# Fitting a helical minibinder to a PD(D/E)XK domain

How can a binder cover exposed hydrophobic side chains without stranding the charges and backbone groups beside them? That is the problem posed by this site, a mix of strands, loops and helix on a PD(D/E)XK endonuclease domain-containing protein from Alphaproteobacteria. Binding has not been measured; every structure and effect here is a computed prediction.

Target sequence: MNAIDATTVTGAAGEHLVMSRLLSRGYIAALAPQGVPNFDIVVTSVEGTQLCAFQVKTRWAKGSDGGWHMRQKHEDLQNPRIFYCFVDLGKDASAVPVVHVIPSQIVAEAIRSSHQTWLSNPGAHGHVRKDSNVRRLLPDYTRLMGQDTPYKAGWLDRYRENWDQIATVTRPVPQLEEQG

Starting binder: SKKMIAFANLAEIIIAQYKIVKKEKGFTDEEVKQAQEKELRKLMKKAGLTEKQQEVVLKYFRREFDAYVKANQ

Here is the predicted structure of the unmutated complex.
């Protein structure tokens, strides 16, 4: 008998919350089919001519750095149609969840630059840091990157519940060759 | 043909994963292309697109894949 993994349940909670946010705003959204890697939700415009994909990252407000777990591969996922939703469920089920909707390009740069800064700094007792695939998306990078970083406290606020970004994604309608 | 446009947009999103797939699988560019094409075809079949419709979208995928790889060399 398998116990349900707590991270799996947390992730599912975040995905359904994001679905609720999208559907309540009139978007046509669906959980991604199994076999589509690196995306949790697909959204189309009401007109049906624009499609966006979401990766949902979910946490409870229980960690020391207030951030979300990321991996090196997320540095390589950049596209105007791809967004992240960073969900903070709060302390418990009675809290009001917070959702940040962030373009994939912004996320990729934040985690890339912060990781490079981390590698450049000495570790505890001056030891050289060893590279890894671990990345962190933080609501405040000032401890790592200094007070002049664009990623200081409050930098996520502009993305909070900012679903209007999806409506402004304008890409050329694909030109398909209709050959018999 | 809203389904075909939606899948063409999905093709662009799938192609955006090129670097990840190449790194994680150790694939050549052609192996990534074949893997992503297979994924896209599977999704279109499940959605009920005809084989003719699938081939139209796959022609778009192949063109866009080649352009993407060239731009990212």
């Amino acid at each position: 008998m398998n116990a349900i993994d707590a991270t799996t349940v947390t992730g599912a909670a975040g995905e359904h919350l994001v679905m609720s946010r999208l559907l309540s705003r009139g978007y046509i959204a669906a959980l991604a089919p199994q076999g589509v890697p690196n995306f949790d939700i697909v959204v189309t415009s009401v007109e049906g001519t624009q499609l966006c994909a979401f990766q949902v990252k979910t946490r409870w407000a229980k960690g020391s750095d207030g951030g979300w777990h990321m991996r090196q591969k997320h540095e390589d996922l950049q596209n105007p149609r791809i967004f992240y939703c960073f969900v903070d469920l709060g302390k418990d089920a009675s809290a009001v969840p917070v959702v940040h909707v962030i373009p994939s390009q912004i996320v990729a740069e934040a985690i890339r630059s912060s990781h490079q800064t981390w590698l450049s700094n000495p570790g505890a007792h001056g030891h050289v840091r060893k590279d890894s695939n671990v990345r962190r998306l933080l609501p405040d990078y000032t401890r790592l990157m200094g007070q002049d970083t664009p990623y200081k406290a409050g930098w996520l606020d502009r993305y909070r519940e900012n679903w209007d970004q999806i409506a402004t994604v304008t890409r050329p309608v694909p030109q398909l060759e209709e050959q018999g | 043909s809203k389904k075909m446009i939606a899948f063409a947009n999905l093709a662009e999103i799938i192609i955006a994963q090129y670097k990840i797939v190449k790194k994680e699988k150790g694939f050549t560019d052609e192996e990534v292309k074949q893997a992503q094409e297979k994924e896209l075809r599977k999704l279109m079949k499940k959605a009920g697109l005809t084989e003719k419709q699938q081939e139209v979208v796959l022609k778009y995928f192949r063109r866009e894949f080649d352009a993407y790889v060239k731009a990212n060399q």

The 73-residue binder lays helix 1 across target Phe39, Leu51 and Arg81, while helix 2 meets target Pro33 and Val36, and helix 3 meets target Pro174 and Leu176. Each mutant is made from, and compared with, the best design so far, called the template.

## 1. Lys2 to Glu, Ala8 to Arg

Owing to Lys2 to Glu and Ala8 to Arg, the predicted complex weakens, and the template stays. In helix 1, Lys2 grazes target Glu47 and Gly48, and Ala8 rests on target Pro174. The mutant cannot be placed reliably, so charge repulsion at position 2 and crowding at position 8 are only possibilities.

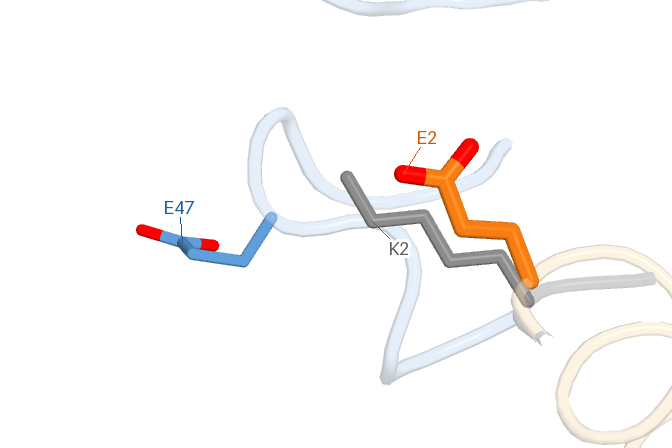
Lys2 to Glu, laid onto the template's pose near target Glu47, with the old side chain gray, the new one orange and the target blue. These views use one predicted model apiece and draw its polar contacts as dashes; the description keeps to bonds found in a majority of the models.

## 2. Glu39 to Leu, Tyr60 to Glu

With Glu39 to Leu and Tyr60 to Glu, the modelled interaction is weakened, and neither is kept. Glu39 in helix 2 only brushes the target, whereas Tyr60 in helix 3 lies against target Pro174 and Leu176. No dependable pose emerges, but trading that ring for a carboxylate may remove useful nonpolar contact.

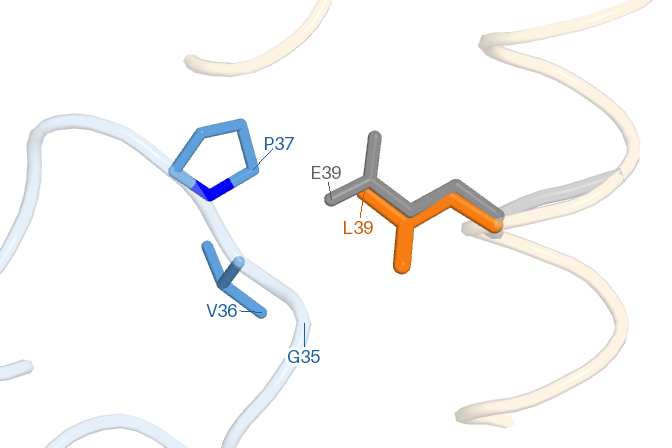
Glu39 to Leu, overlaid on the template's pose beside target Gly35, Val36 and Pro37.

## 3. Ile13 to Gln

Ile13 to Gln appears highly detrimental to predicted binding and is discarded. From the middle of helix 1, Ile13 nestles among target Phe39, Leu51, Cys52, Ala53, Arg81 and Ile82. The mutant's placement is uncertain; presumably this mostly hydrophobic patch cannot repay an amide for shedding its water.

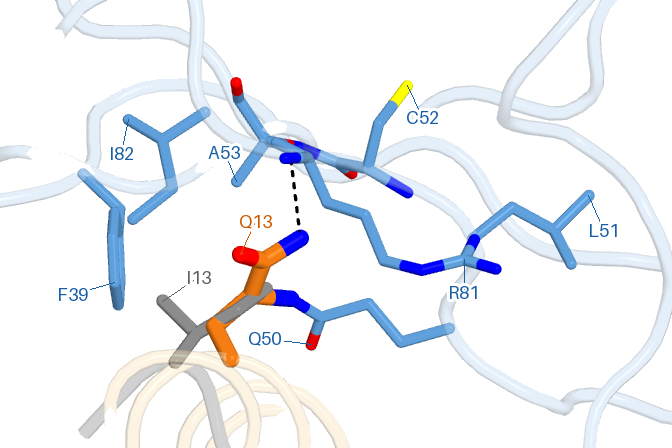
Ile13 to Gln among target residues including Phe39, Leu51 and Ile82.

## 4. Asn9 to Gln, Leu43 to His

For the binder carrying Asn9 to Gln and Leu43 to His, predicted association is favored over the template, and both carry forward. In helix 1, Gln9 keeps asparagine's hydrogen bonds to target Arg81 and the Thr49 backbone, adds one to the Leu51 backbone, and touches Gln50. Binder Leu10 also gains contact with target Leu51. In helix 2, His43 retains target Pro33 but loses Val36. Glutamine's longer reach may help, although neither change is tested alone.

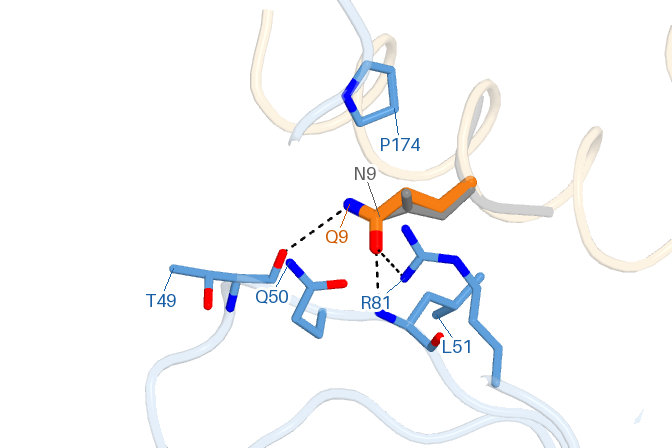
Asn9 to Gln with target Thr49, Gln50, Leu51, Arg81 and Pro174.

## 5. Thr28 to Asn, His43 to Phe, Val56 to Arg

The mutant with Thr28 to Asn, His43 to Phe and Val56 to Arg is expected to bind about equally, so the template stands. Loop position 28 has no lasting contact either way, and Phe43 adds target Phe39. In helix 3, Arg56 trades target Leu176 for Gln179 and a hydrogen bond to the Glu177 backbone. Gains and losses may cancel.

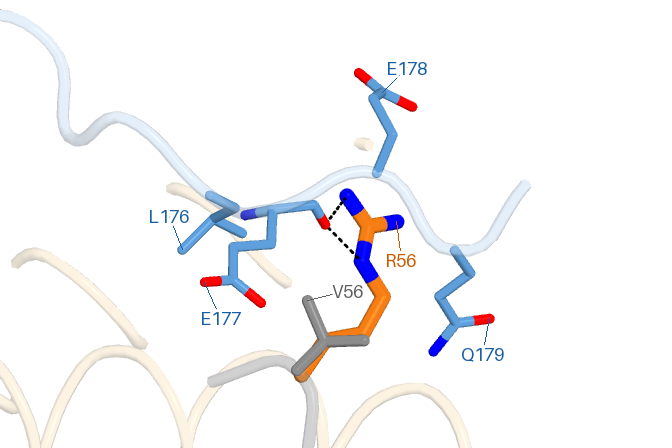
Val56 to Arg beside target Leu176 through Gln179.

## 6. Glu12 to Asp, Val56 to Phe

Owing to Glu12 to Asp and Val56 to Phe, the computed complex weakens, and both are dropped. Glu12 in helix 1 forms a salt bridge with target Arg81; the shorter Asp12 merely skims target Asn79. Phe56 loses valine's contact with target Leu176. The binder shifts, gaining contacts through Lys2 and Lys23 while Met4 and Ile5 leave target Leu176. Either insufficient reach or excess bulk could be responsible.

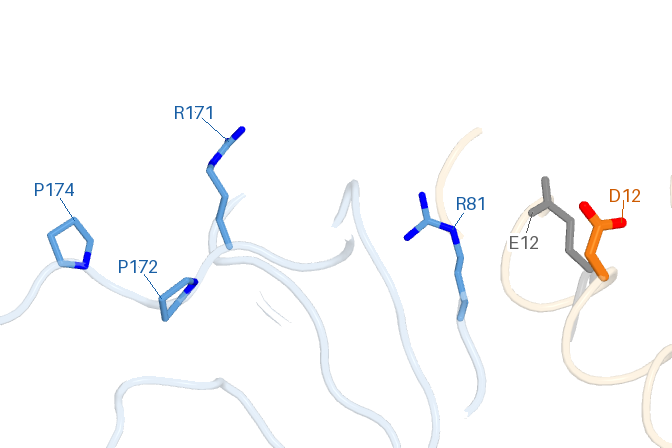
Glu12 to Asp with target Arg81, Arg171, Pro172 and Pro174.

## 7. Ile20 to Met, Glu24 to Gln

Ile20 to Met with Glu24 to Gln appears inconsequential for predicted binding, and the template remains. Late in helix 1, Met20 keeps target Lys73 but exchanges Leu77 for Asn38. Gln24 still touches target Lys73 but, being neutral, loses the salt bridge. New packing by binder Lys23 and Val56 may compensate.

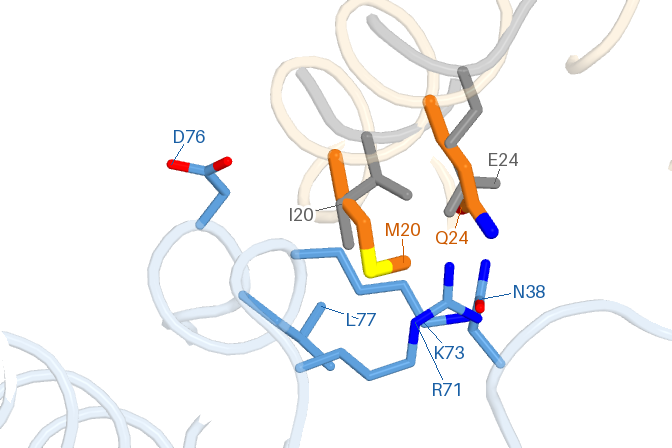
Ile20 to Met and Glu24 to Gln near target Asn38, Lys73 and Leu77.

## 8. Ala6 to Leu, Lys52 to His, Lys59 to Arg

With Ala6 to Leu, Lys52 to His and Lys59 to Arg, modelled association is favored, making this the template. Leu6 in helix 1 lightly touches target Thr44 and Gly48 as well as alanine's neighbour, Leu51. In helix 3, position 52 stays marginal, and Arg59 replaces a salt bridge to target Glu177 with a hydrogen bond to its backbone. Binder Lys23 gains a hydrogen bond to target Gln72. No single change can be credited.

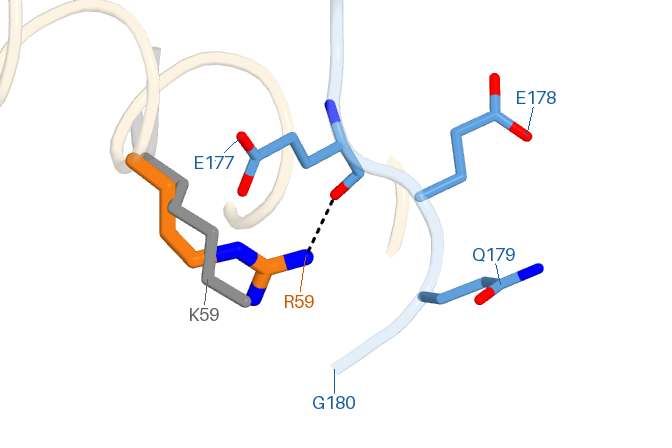
Lys59 to Arg beside target Glu177 through Gly180.

## 9. Lys19 to Asn

The Lys19 to Asn mutant is predicted to bind far worse and is set aside. Lys19 in helix 1 leans on target Asp76, while the mutant has no trustworthy pose. Lysine's length and positive charge may both suit this acidic neighbour, even without a salt bridge.

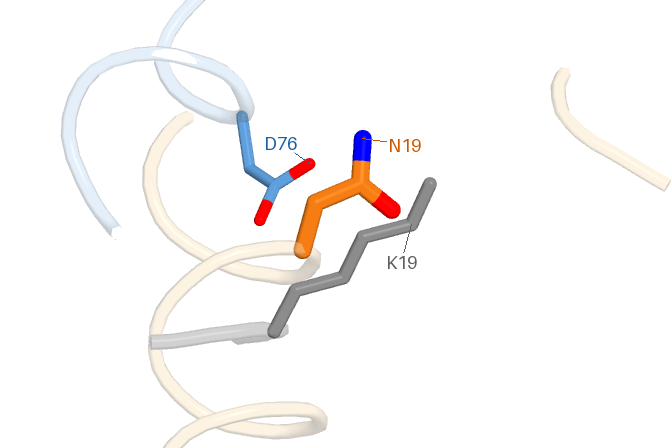
Lys19 to Asn beside target Asp76.

## 10. Ile20 to Trp, Glu39 to Ile

Owing to Ile20 to Trp and Glu39 to Ile, the predicted complex weakens sharply, leaving the template unchanged. Ile20 fits against target Lys73 and Leu77, where flexible methionine seems tolerated but a rigid indole may not fit. Yet both mutants that make peripheral Glu39 hydrophobic lack a reliable pose, so that change cannot be excused.

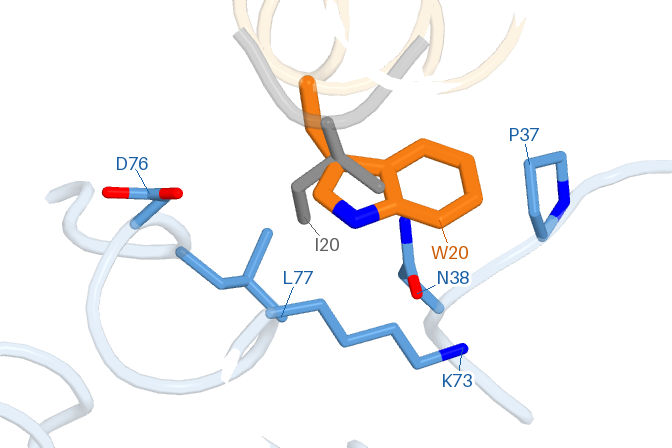
Ile20 to Trp with target Pro37, Asn38, Lys73, Asp76 and Leu77.

## 11. Ala8 to Gly, Glu12 to Trp

In the mutant with Ala8 to Gly and Glu12 to Trp, the modelled interaction is greatly weakened, and neither is retained. Its geometry is unresolved. Glycine removes the methyl group that meets target Pro174 and may loosen helix 1, while tryptophan cannot form the salt bridge to target Arg81.

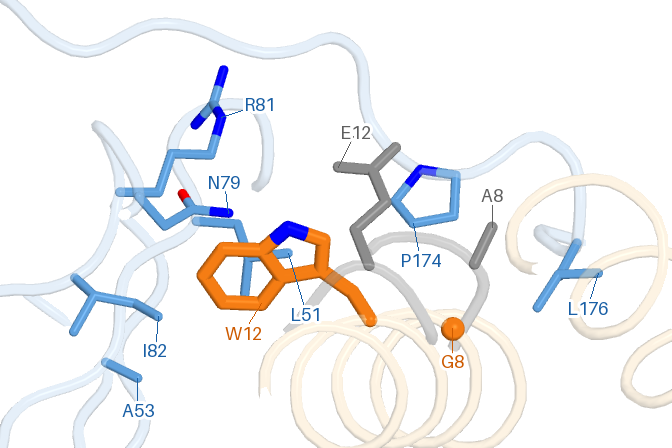
Glu12 to Trp and Ala8 to Gly near target Asn79, Arg81 and Pro174.

## 12. Tyr68 to His

Tyr68 to His appears beneficial to predicted binding and joins the template. Neither side chain at this helix 3 position makes lasting contact with the target. Binder Leu6 now settles against target Thr44, but the contacts do not explain how the change helps.

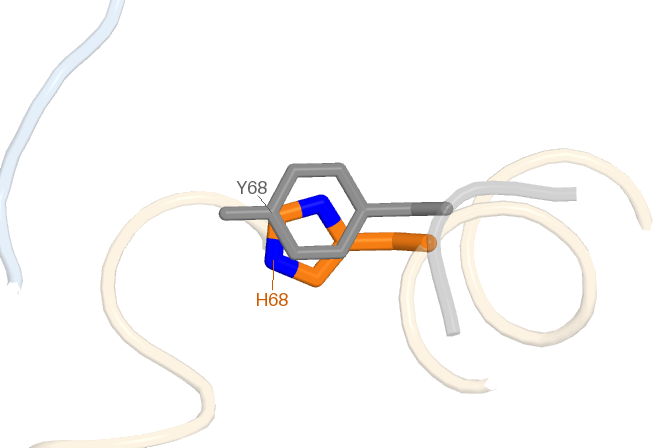
Tyr68 to His, with no target residue near enough to draw.

## 13. Phe7 to Gln, His52 to Lys

For the binder carrying Phe7 to Gln and His52 to Lys, computed association is favored, and both are kept. Position 7 in helix 1 has no steady partner before or after. Restoring Lys52 removes a glancing contact with target Glu178, and binder Leu10 leaves target Leu51. These contacts leave the gain unexplained.

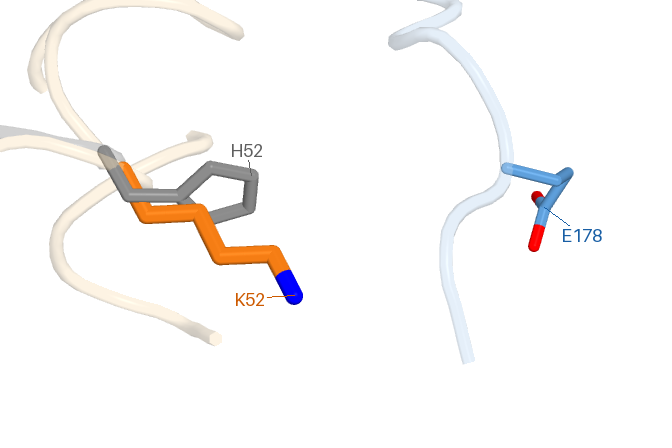
His52 to Lys near target Glu178.

## 14. Glu12 to Arg, Ile20 to Leu, Lys23 to Ile

The mutant with Glu12 to Arg, Ile20 to Leu and Lys23 to Ile is expected to bind far worse, so the template holds. No convincing pose is found. The changes remove the salt-bridge partners of target Arg81 and Asp76 and reshape the side chain beside target Leu77. Binder Arg12 may also repel target Arg81.

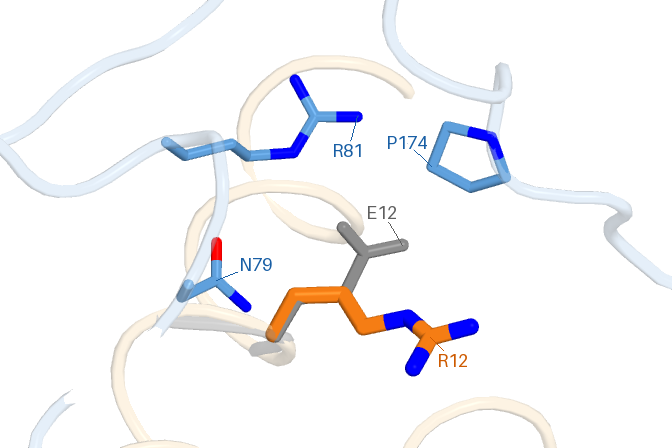
Glu12 to Arg, laid onto the template's pose near target Asn79, Arg81 and Pro174.

## 15. Lys2 to His, Leu10 to Gln, Lys19 to Phe

Owing to Lys2 to His, Leu10 to Gln and Lys19 to Phe, the predicted complex weakens greatly, and none is adopted. Along the template's helix 1, Lys2 hydrogen-bonds to the backbone of target Glu47, Leu10 covers target Pro37, and Lys19 meets target Asp76. The mutant cannot be positioned with confidence. Losing Lys19 echoes mutant 9, though all three changes may contribute.

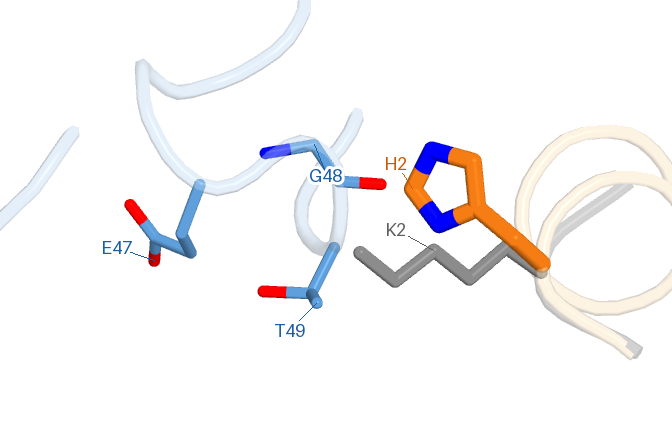
Lys2 to His, overlaid on the template's pose beside target Glu47, Gly48 and Thr49.

## What this target wants

The best design is mutant 13, predicted to bind far better than the start, with a confidently modelled interface. It carries Ala6 to Leu, Phe7 to Gln, Asn9 to Gln, Leu43 to His, Lys59 to Arg and Tyr68 to His.

Final binder: SKKMILQAQLAEIIIAQYKIVKKEKGFTDEEVKQAQEKELRKHMKKAGLTEKQQEVVLRYFRREFDAHVKANQ

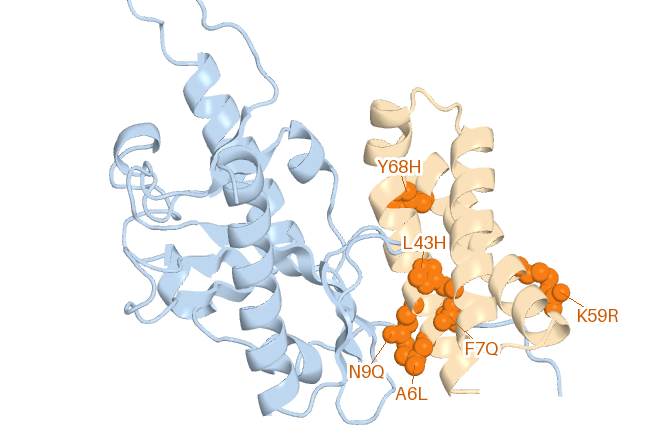
The final complex, with the target pale blue, the binder pale orange and side chains that differ from the start as orange spheres.

The predictions favor an interface carried by helix 1, with a hydrophobic centre: Ile13 against target Phe39, Leu51 and Ile82, flanked by Leu6 on target Thr44 and by Leu10 and Ile14 on target Pro37. Beside it, the long amide of Gln9 reaches the backbone of target Thr49 and Leu51.

Around this centre they favor complementary charges, with Glu12 facing target Arg81, and Lys19 and Lys23 facing target Asp76. The bridge from Glu24 to target Lys73 seems more dispensable. Small Ala8, nonpolar Met4, Ile5 and Val56, and aromatic Tyr60 cover target Pro174 and Leu176, while a medium-sized hydrophobic residue suits position 20.

The clearest things to avoid are a polar amide at binder position 13 and a short neutral residue at 19. Combined changes also cast suspicion on replacing Ala8, Glu12 or Tyr60, losing Lys2, making position 39 hydrophobic, and placing large rings at 20 or 56. Positions away from the interface deserve attention too, since His68 improves predicted binding without any steady target contact.